# Reading a minibinder interface, side chain by side chain

Our target was an XRE family transcriptional regulator from Hyphomicrobiales.

Target sequence: MITAPQLRAARALLGIDQRRLAELSGLSVPTIQRMEASESIIRGNVDSLMKLIGALDLAGVELIAEGASSQTGGRGVRLKADFDPAKVLGGVDADAKIPVRSVA

Starting minibinder: PSWEEIWEMLQDVIIAEYQISDNNRRRKERGLPPDEESQAALVARLHGLMILFKRAGEEELFDNAAKMFRIMGLEPPEVQ

This is the structural model for those sequences.
Amino acid sequence: MITAPQLRAARALLGIDQRRLAELSGLSVPTIQRMEASESIIRGNVDSLMKLIGALDLAGVELIAEGASSQTGGRGVRLKADFDPAKVLGGVDADAKIPVRSVA
Amino acid sequence: PSWEEIWEMLQDVIIAEYQISDNNRRRKERGLPPDEESQAALVARLHGLMILFKRAGEEELFDNAAKMFRIMGLEPPEVQ
């Protein structure tokens, strides 16, 4: 499946805005906006999803399925399988790039 | 099953179709025959989803699954 955060991350990797993604996919800007406004799995239908997948692939983005290995090995990011939103979204990561403390 | 679970099943088939098509394009570029087994398995999954959607009364999802067959260059099977 494709999630709204995953789609936003794909755009960030490409360095493009929603209008540019709409141009690449042949989808309307409101359609892209609705997809990215979802809290989880993107909304859509077969036509819109096929256009989106094709545009991301043509632009050079590999969508990596949950549990799968990357087939192309490009530079990217993914959530760890044991990701806990409450741990991250409920506070500051103690070991993040915040410069005020060290692990020691 | 919830509507989200049903939509996820269809979305996974859509993604898998794209991946199989892309893999078969790469195989053709290498002079290899297409992976017909993967395509046949996908068609069977999609047919099963059409039956599920029909029985659940999910007309919009049923229409989307049927459209998926046509996108693949196939005629959707009759259900009922």

Every binding outcome here was computed from a predicted structure, and nothing was measured.

## 1. D12E

Let's begin on the binder's first helix, where D12 hydrogen-bonded to the backbone of target M1. D12E lengthened that side chain by one carbon. The variant ranked about level with the starting design, which remained the parent, our best so far. Glutamate only grazed M1, suggesting that the hydrogen bond contributed little.

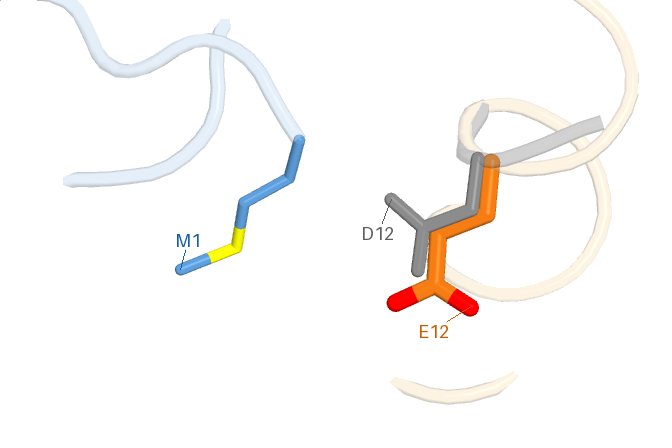
D12E beside target M1, with the old side chain gray, the new one orange and the target blue. Throughout, dashed lines are the polar contacts of just the one model drawn; the text counts only contacts that most of the models share.

## 2. I15V

One turn along, I15V shortened a binder side chain that rested against target M1, I2 and I53. This was predicted to diminish binding, so isoleucine stayed. No reliable bound structure emerged, but valine may have been too short to bridge those hydrophobic residues.

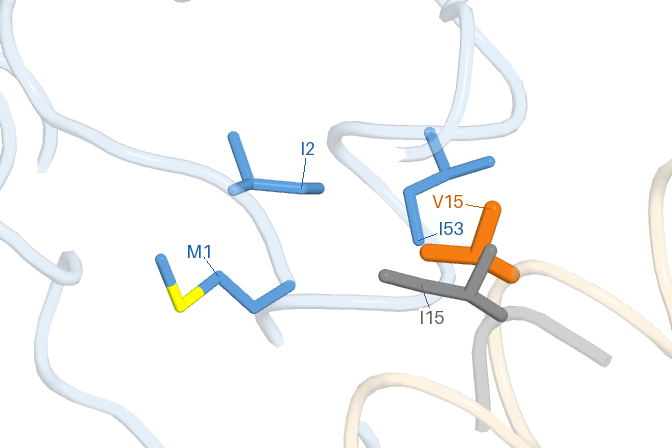
I15V with target M1, I2 and I53.

## 3. D12F

Back at binder position 12, D12F put an aromatic ring in place of the aspartate bonded to target M1's backbone. The variant ranked worse and was dropped. Its placement was uncertain, but since glutamate had been tolerated, the ring's bulk or hydrophobicity was a plausible cause.

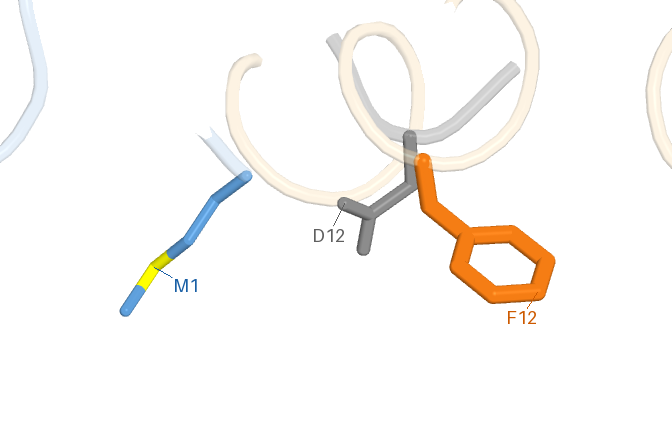
D12F next to target M1.

## 4. Y18R

Now consider binder Y18, which lay across target I53, G54 and D57 and hydrogen-bonded to that aspartate. Y18R offered a positive charge instead. The mutation was expected to reduce affinity, and tyrosine stayed. We had no dependable view of the new contacts; perhaps flexible arginine could not replace a flat ring against the target helix.

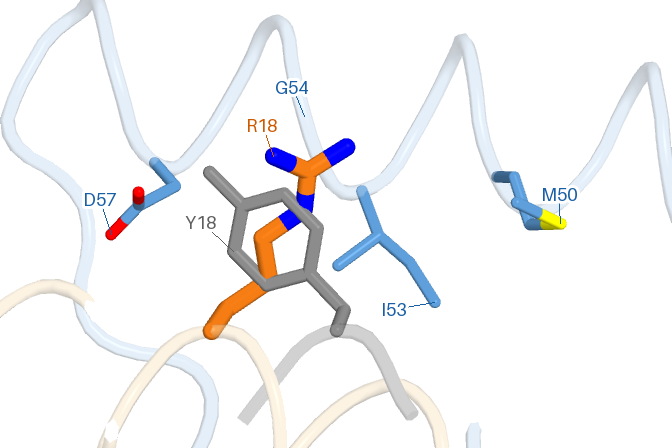
Y18R with target M50, I53, G54 and D57.

## 5. K67M

Over on the binder's third helix, K67 leaned on target D47 and formed a salt bridge with it. K67M kept a long side chain while removing the charge. It was predicted to destabilize the complex and was set aside. The binding arrangement was unresolved, though losing the charge pair seemed the simplest explanation.

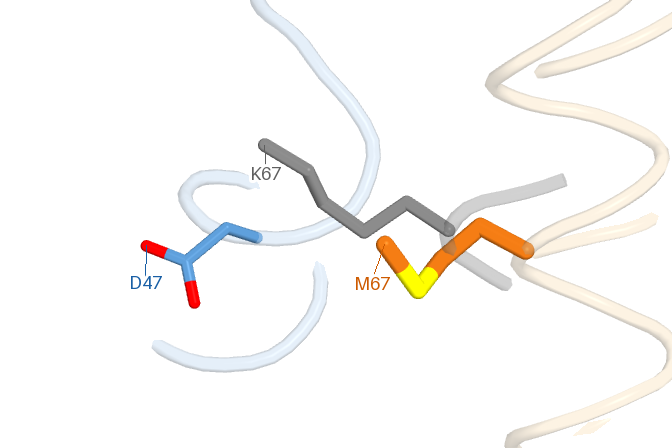
K67M beside target D47.

## 6. D12E and D22K

Here two mutations came together on the binder's first helix. D12E revisited the backbone contact with target M1, while D22K reversed a negative charge close to target D57.

This variant ranked far better and became the parent. Binder K22 formed a salt bridge with target D57, E12 kept the bond to M1, and binder Q11 gained packing against target I2. Because D12E alone had made little difference, turning repulsion into attraction at position 22 probably drove the gain, although D22K was never tried alone.

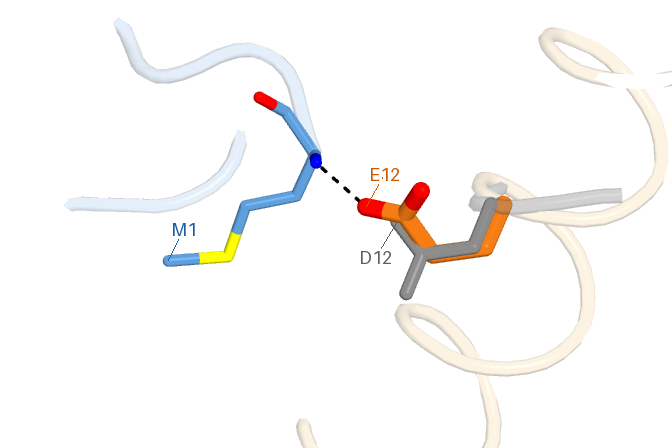
D12E, one of the paired mutations, near target M1.

## 7. I14A

What about trimming a hydrophobic side chain? I14A cut back a binder residue touching target V46 and L49. The change was predicted to be harmless, but it was not carried forward. Alanine still reached L49, while binder L10 met target V46 and binder Y18 met target M50. Those contacts may have compensated, even as binder Q11 lost its packing on target I2.

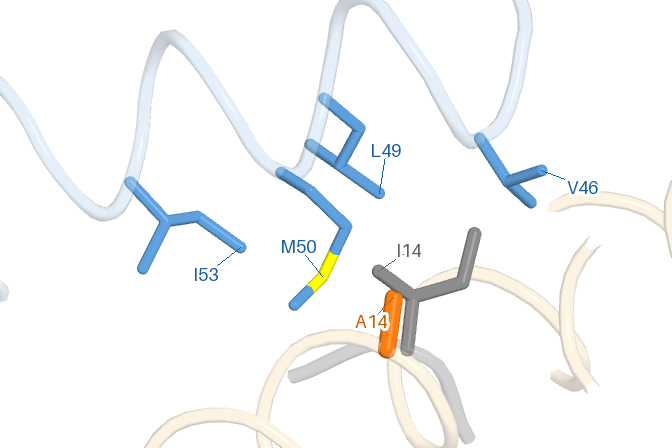
I14A among target V46, L49, M50 and I53.

## 8. E8A

Binder E8, also on the first helix, lay against target M1 and I41, and E8A reduced its side chain to a methyl group. The mutation was predicted to boost binding, giving us a new parent. Alanine only brushed those residues, while binder I15 regained contact with target I53. Removing a charge from hydrophobic surroundings may have outweighed the lost packing.

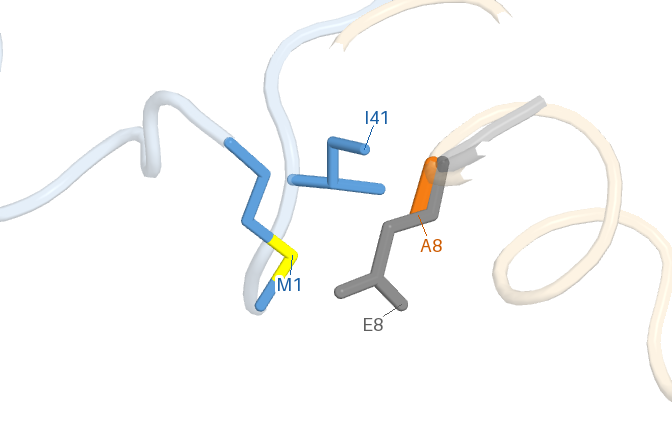
E8A with target M1 and I41.

## 9. N64V

On the third helix, binder N64 touched target N45 and V46 and hydrogen-bonded to the V46 backbone. N64V made this position hydrophobic. Affinity was expected to fall sharply, so the parent stood. Valine retained only the V46 packing, and binder K67 stopped packing against target D47. Asparagine's hydrogen bond, which a valine side chain cannot make, probably helped position this helix.

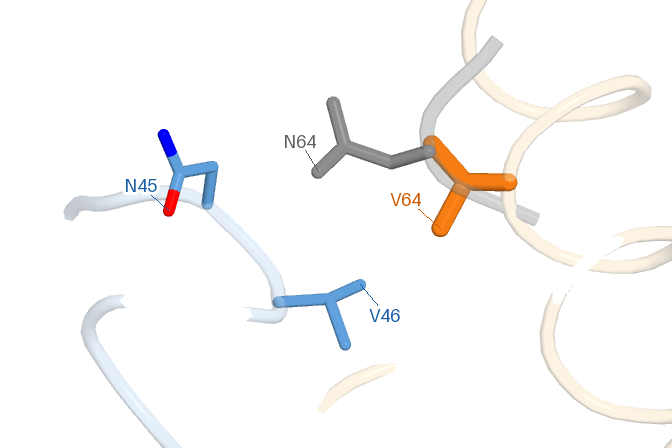
N64V beside target N45 and V46.

## 10. I14K

We returned to binder I14, still against target V46 and L49, with I14K. This variant ranked far worse and was discarded. It gave no trustworthy bound structure. Recall, though, that alanine had been tolerated: the likely problem was burying a long, charged side chain in a hydrophobic patch.

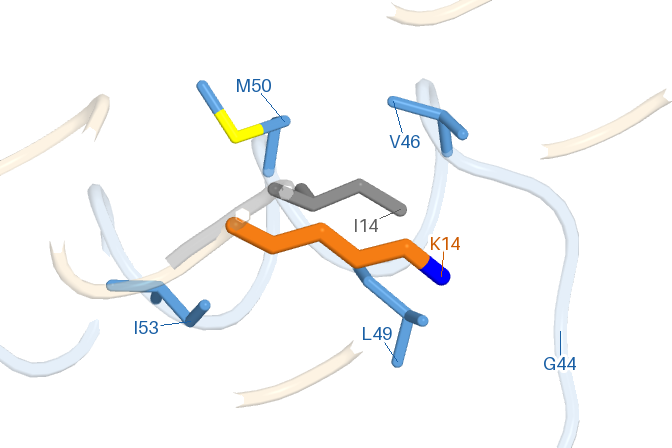
I14K with target G44, V46, L49, M50 and I53.

## 11. W3E and Q11Y

Next came W3E and Q11Y on the first helix. Binder W3 rested on target R43, while binder Q11 touched target M1, I2, I41 and L49 and hydrogen-bonded to the I2 backbone. Together, the mutations left predicted binding about the same, and neither was kept.

Binder E3 made a salt bridge with target R43, and binder Y11 bonded to the backbone of target I42 instead of I2. Elsewhere, binder E4 and N64 gained hydrogen bonds, but binder W7 lost its bond to target I42, and some packing shifted. Gains and losses may have cancelled; we could not separate the two mutations' effects.

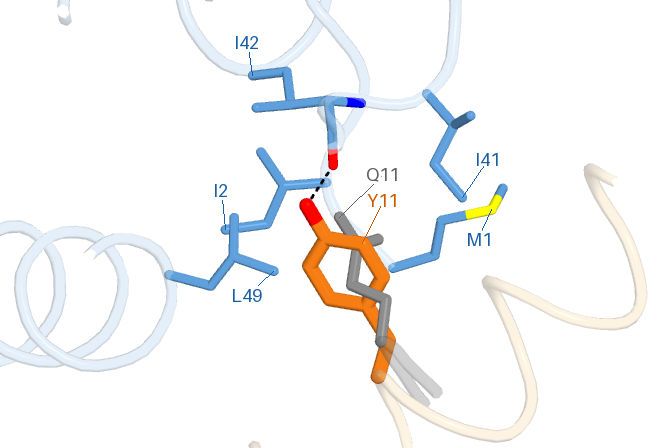
Q11Y among target M1, I2, I41, I42 and L49.

## 12. I6M

I6M exchanged a branched side chain for a flexible one at a first-helix binder position with no consistent target contact. It was predicted to stabilize the complex, and the variant became the parent. Methionine made no lasting contact either, so the contacts did not explain the gain. Its greater preference for helices was one possibility.

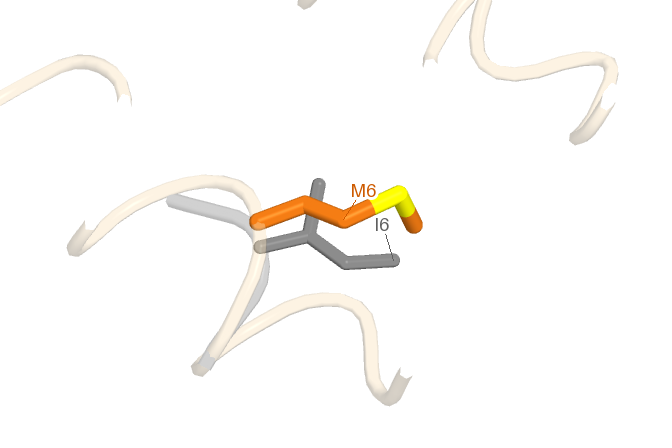
I6M on the binder, with no target residue close enough to draw.

## 13. Q11E

In this parent, binder Q11 nestled against target M1, I41 and L49 and bonded to the I2 backbone. Q11E preserved its shape while adding a negative charge. The mutation was predicted to be very harmful and went no further.

Glutamate touched target M1 and I2 and bonded to both backbones, but it left I41 and L49, and binder I15 lost target M1 and I2. New contacts elsewhere, including a salt bridge from binder E60 to target R43, apparently could not offset the likely cost of burying a charge.

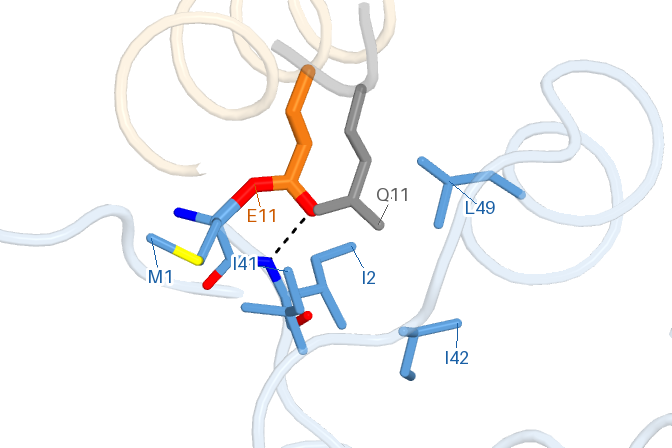
Q11E with target M1, I2, I41, I42 and L49.

## 14. W7R and K67E

This pair involved both contacting helices. W7R replaced a binder ring that covered target I41, G44 and N45 and bonded to the I42 backbone; K67E reversed the charge paired with target D47. The variant was expected to reduce affinity greatly and was rejected.

Binder R7 bonded to the target backbone at I41 and I42 but packed only against I41. Binder E67 made no stable contact, and binder N64 lost its bond to target V46. Lost aromatic packing and charge repulsion could both have contributed.

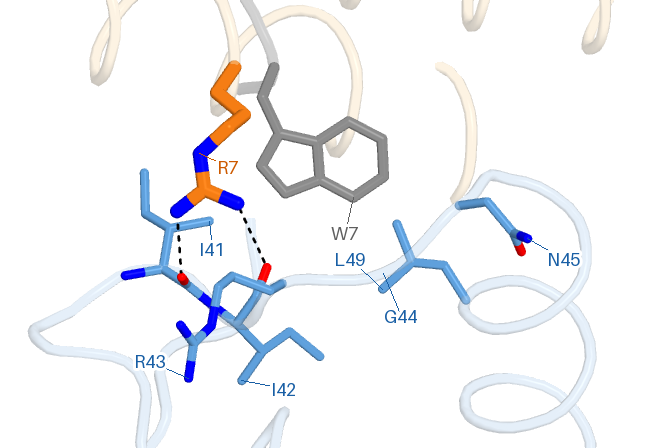
W7R beside target I41, I42, R43, G44, N45 and L49.

## 15. E4Q

Near the binder's amino terminus, E4 formed a salt bridge with target R43, and E4Q neutralized the glutamate. The ranking hardly moved, so the parent was retained. Glutamine lost the bridge and merely skimmed target I41. That peripheral charge pair was perhaps too exposed to water to matter much.

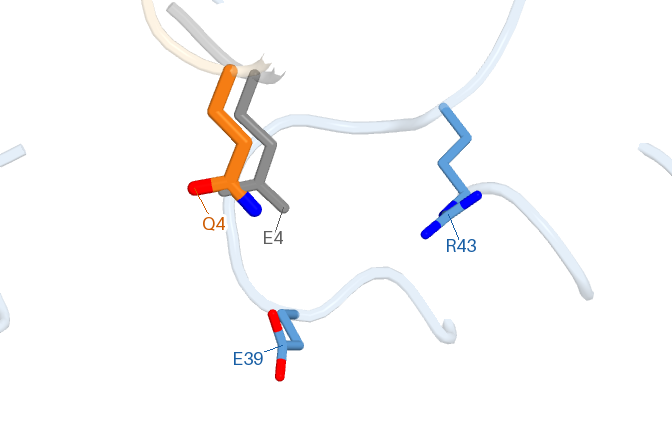
E4Q with target E39 and R43.

## 16. Y18F

Y18F removed the binder hydroxyl that bonded to target D57, leaving the ring that lay over I53, G54 and D57. The mutation was predicted to be harmless, and the parent stayed. Phenylalanine preserved the packing without the hydrogen bond. Taken with Y18R, this suggested that the ring mattered more than its hydroxyl.

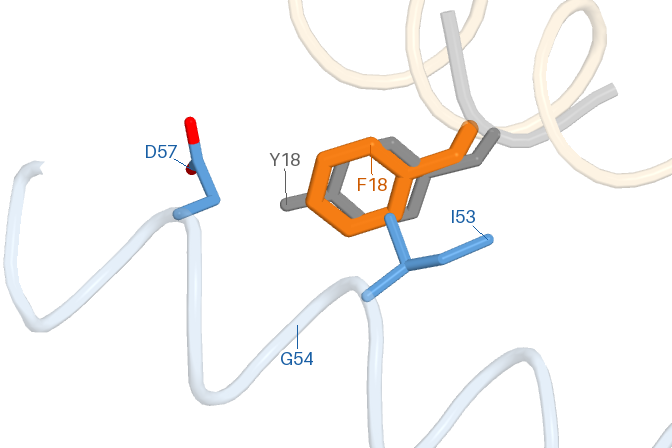
Y18F against target I53, G54 and D57.

## The overall best and what the predictions favored

Variant 12 was the overall best, carrying I6M, E8A, D12E and D22K, and it ranked far better than the start.

Final sequence: PSWEEMWAMLQEVIIAEYQISKNNRRRKERGLPPDEESQAALVARLHGLMILFKRAGEEELFDNAAKMFRIMGLEPPEVQ

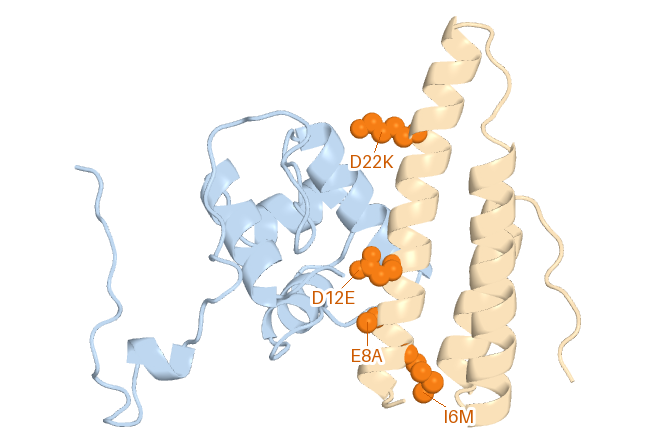
The final complex, with the target pale blue, the binder pale orange and the side chains changed from the start as orange spheres.

So what did this target want? Along the binder's first helix, the predictions favored a small, uncharged residue at 8, a neutral hydrogen-bonding residue at 11, isoleucine at 15 and an aromatic ring at 18. Position 14 accepted isoleucine or alanine. Tryptophan at 7 covered a target loop, though it was never tested alone, and methionine at 6 helped for unclear reasons.

Around that core, they favored asparagine at binder position 64, bonded to the target backbone, and lysines at 22 and 67, facing target D57 and D47. They disfavored lysine at binder position 14, glutamate at 11, phenylalanine at 12 and, probably, acidic side chains opposite those two target aspartates.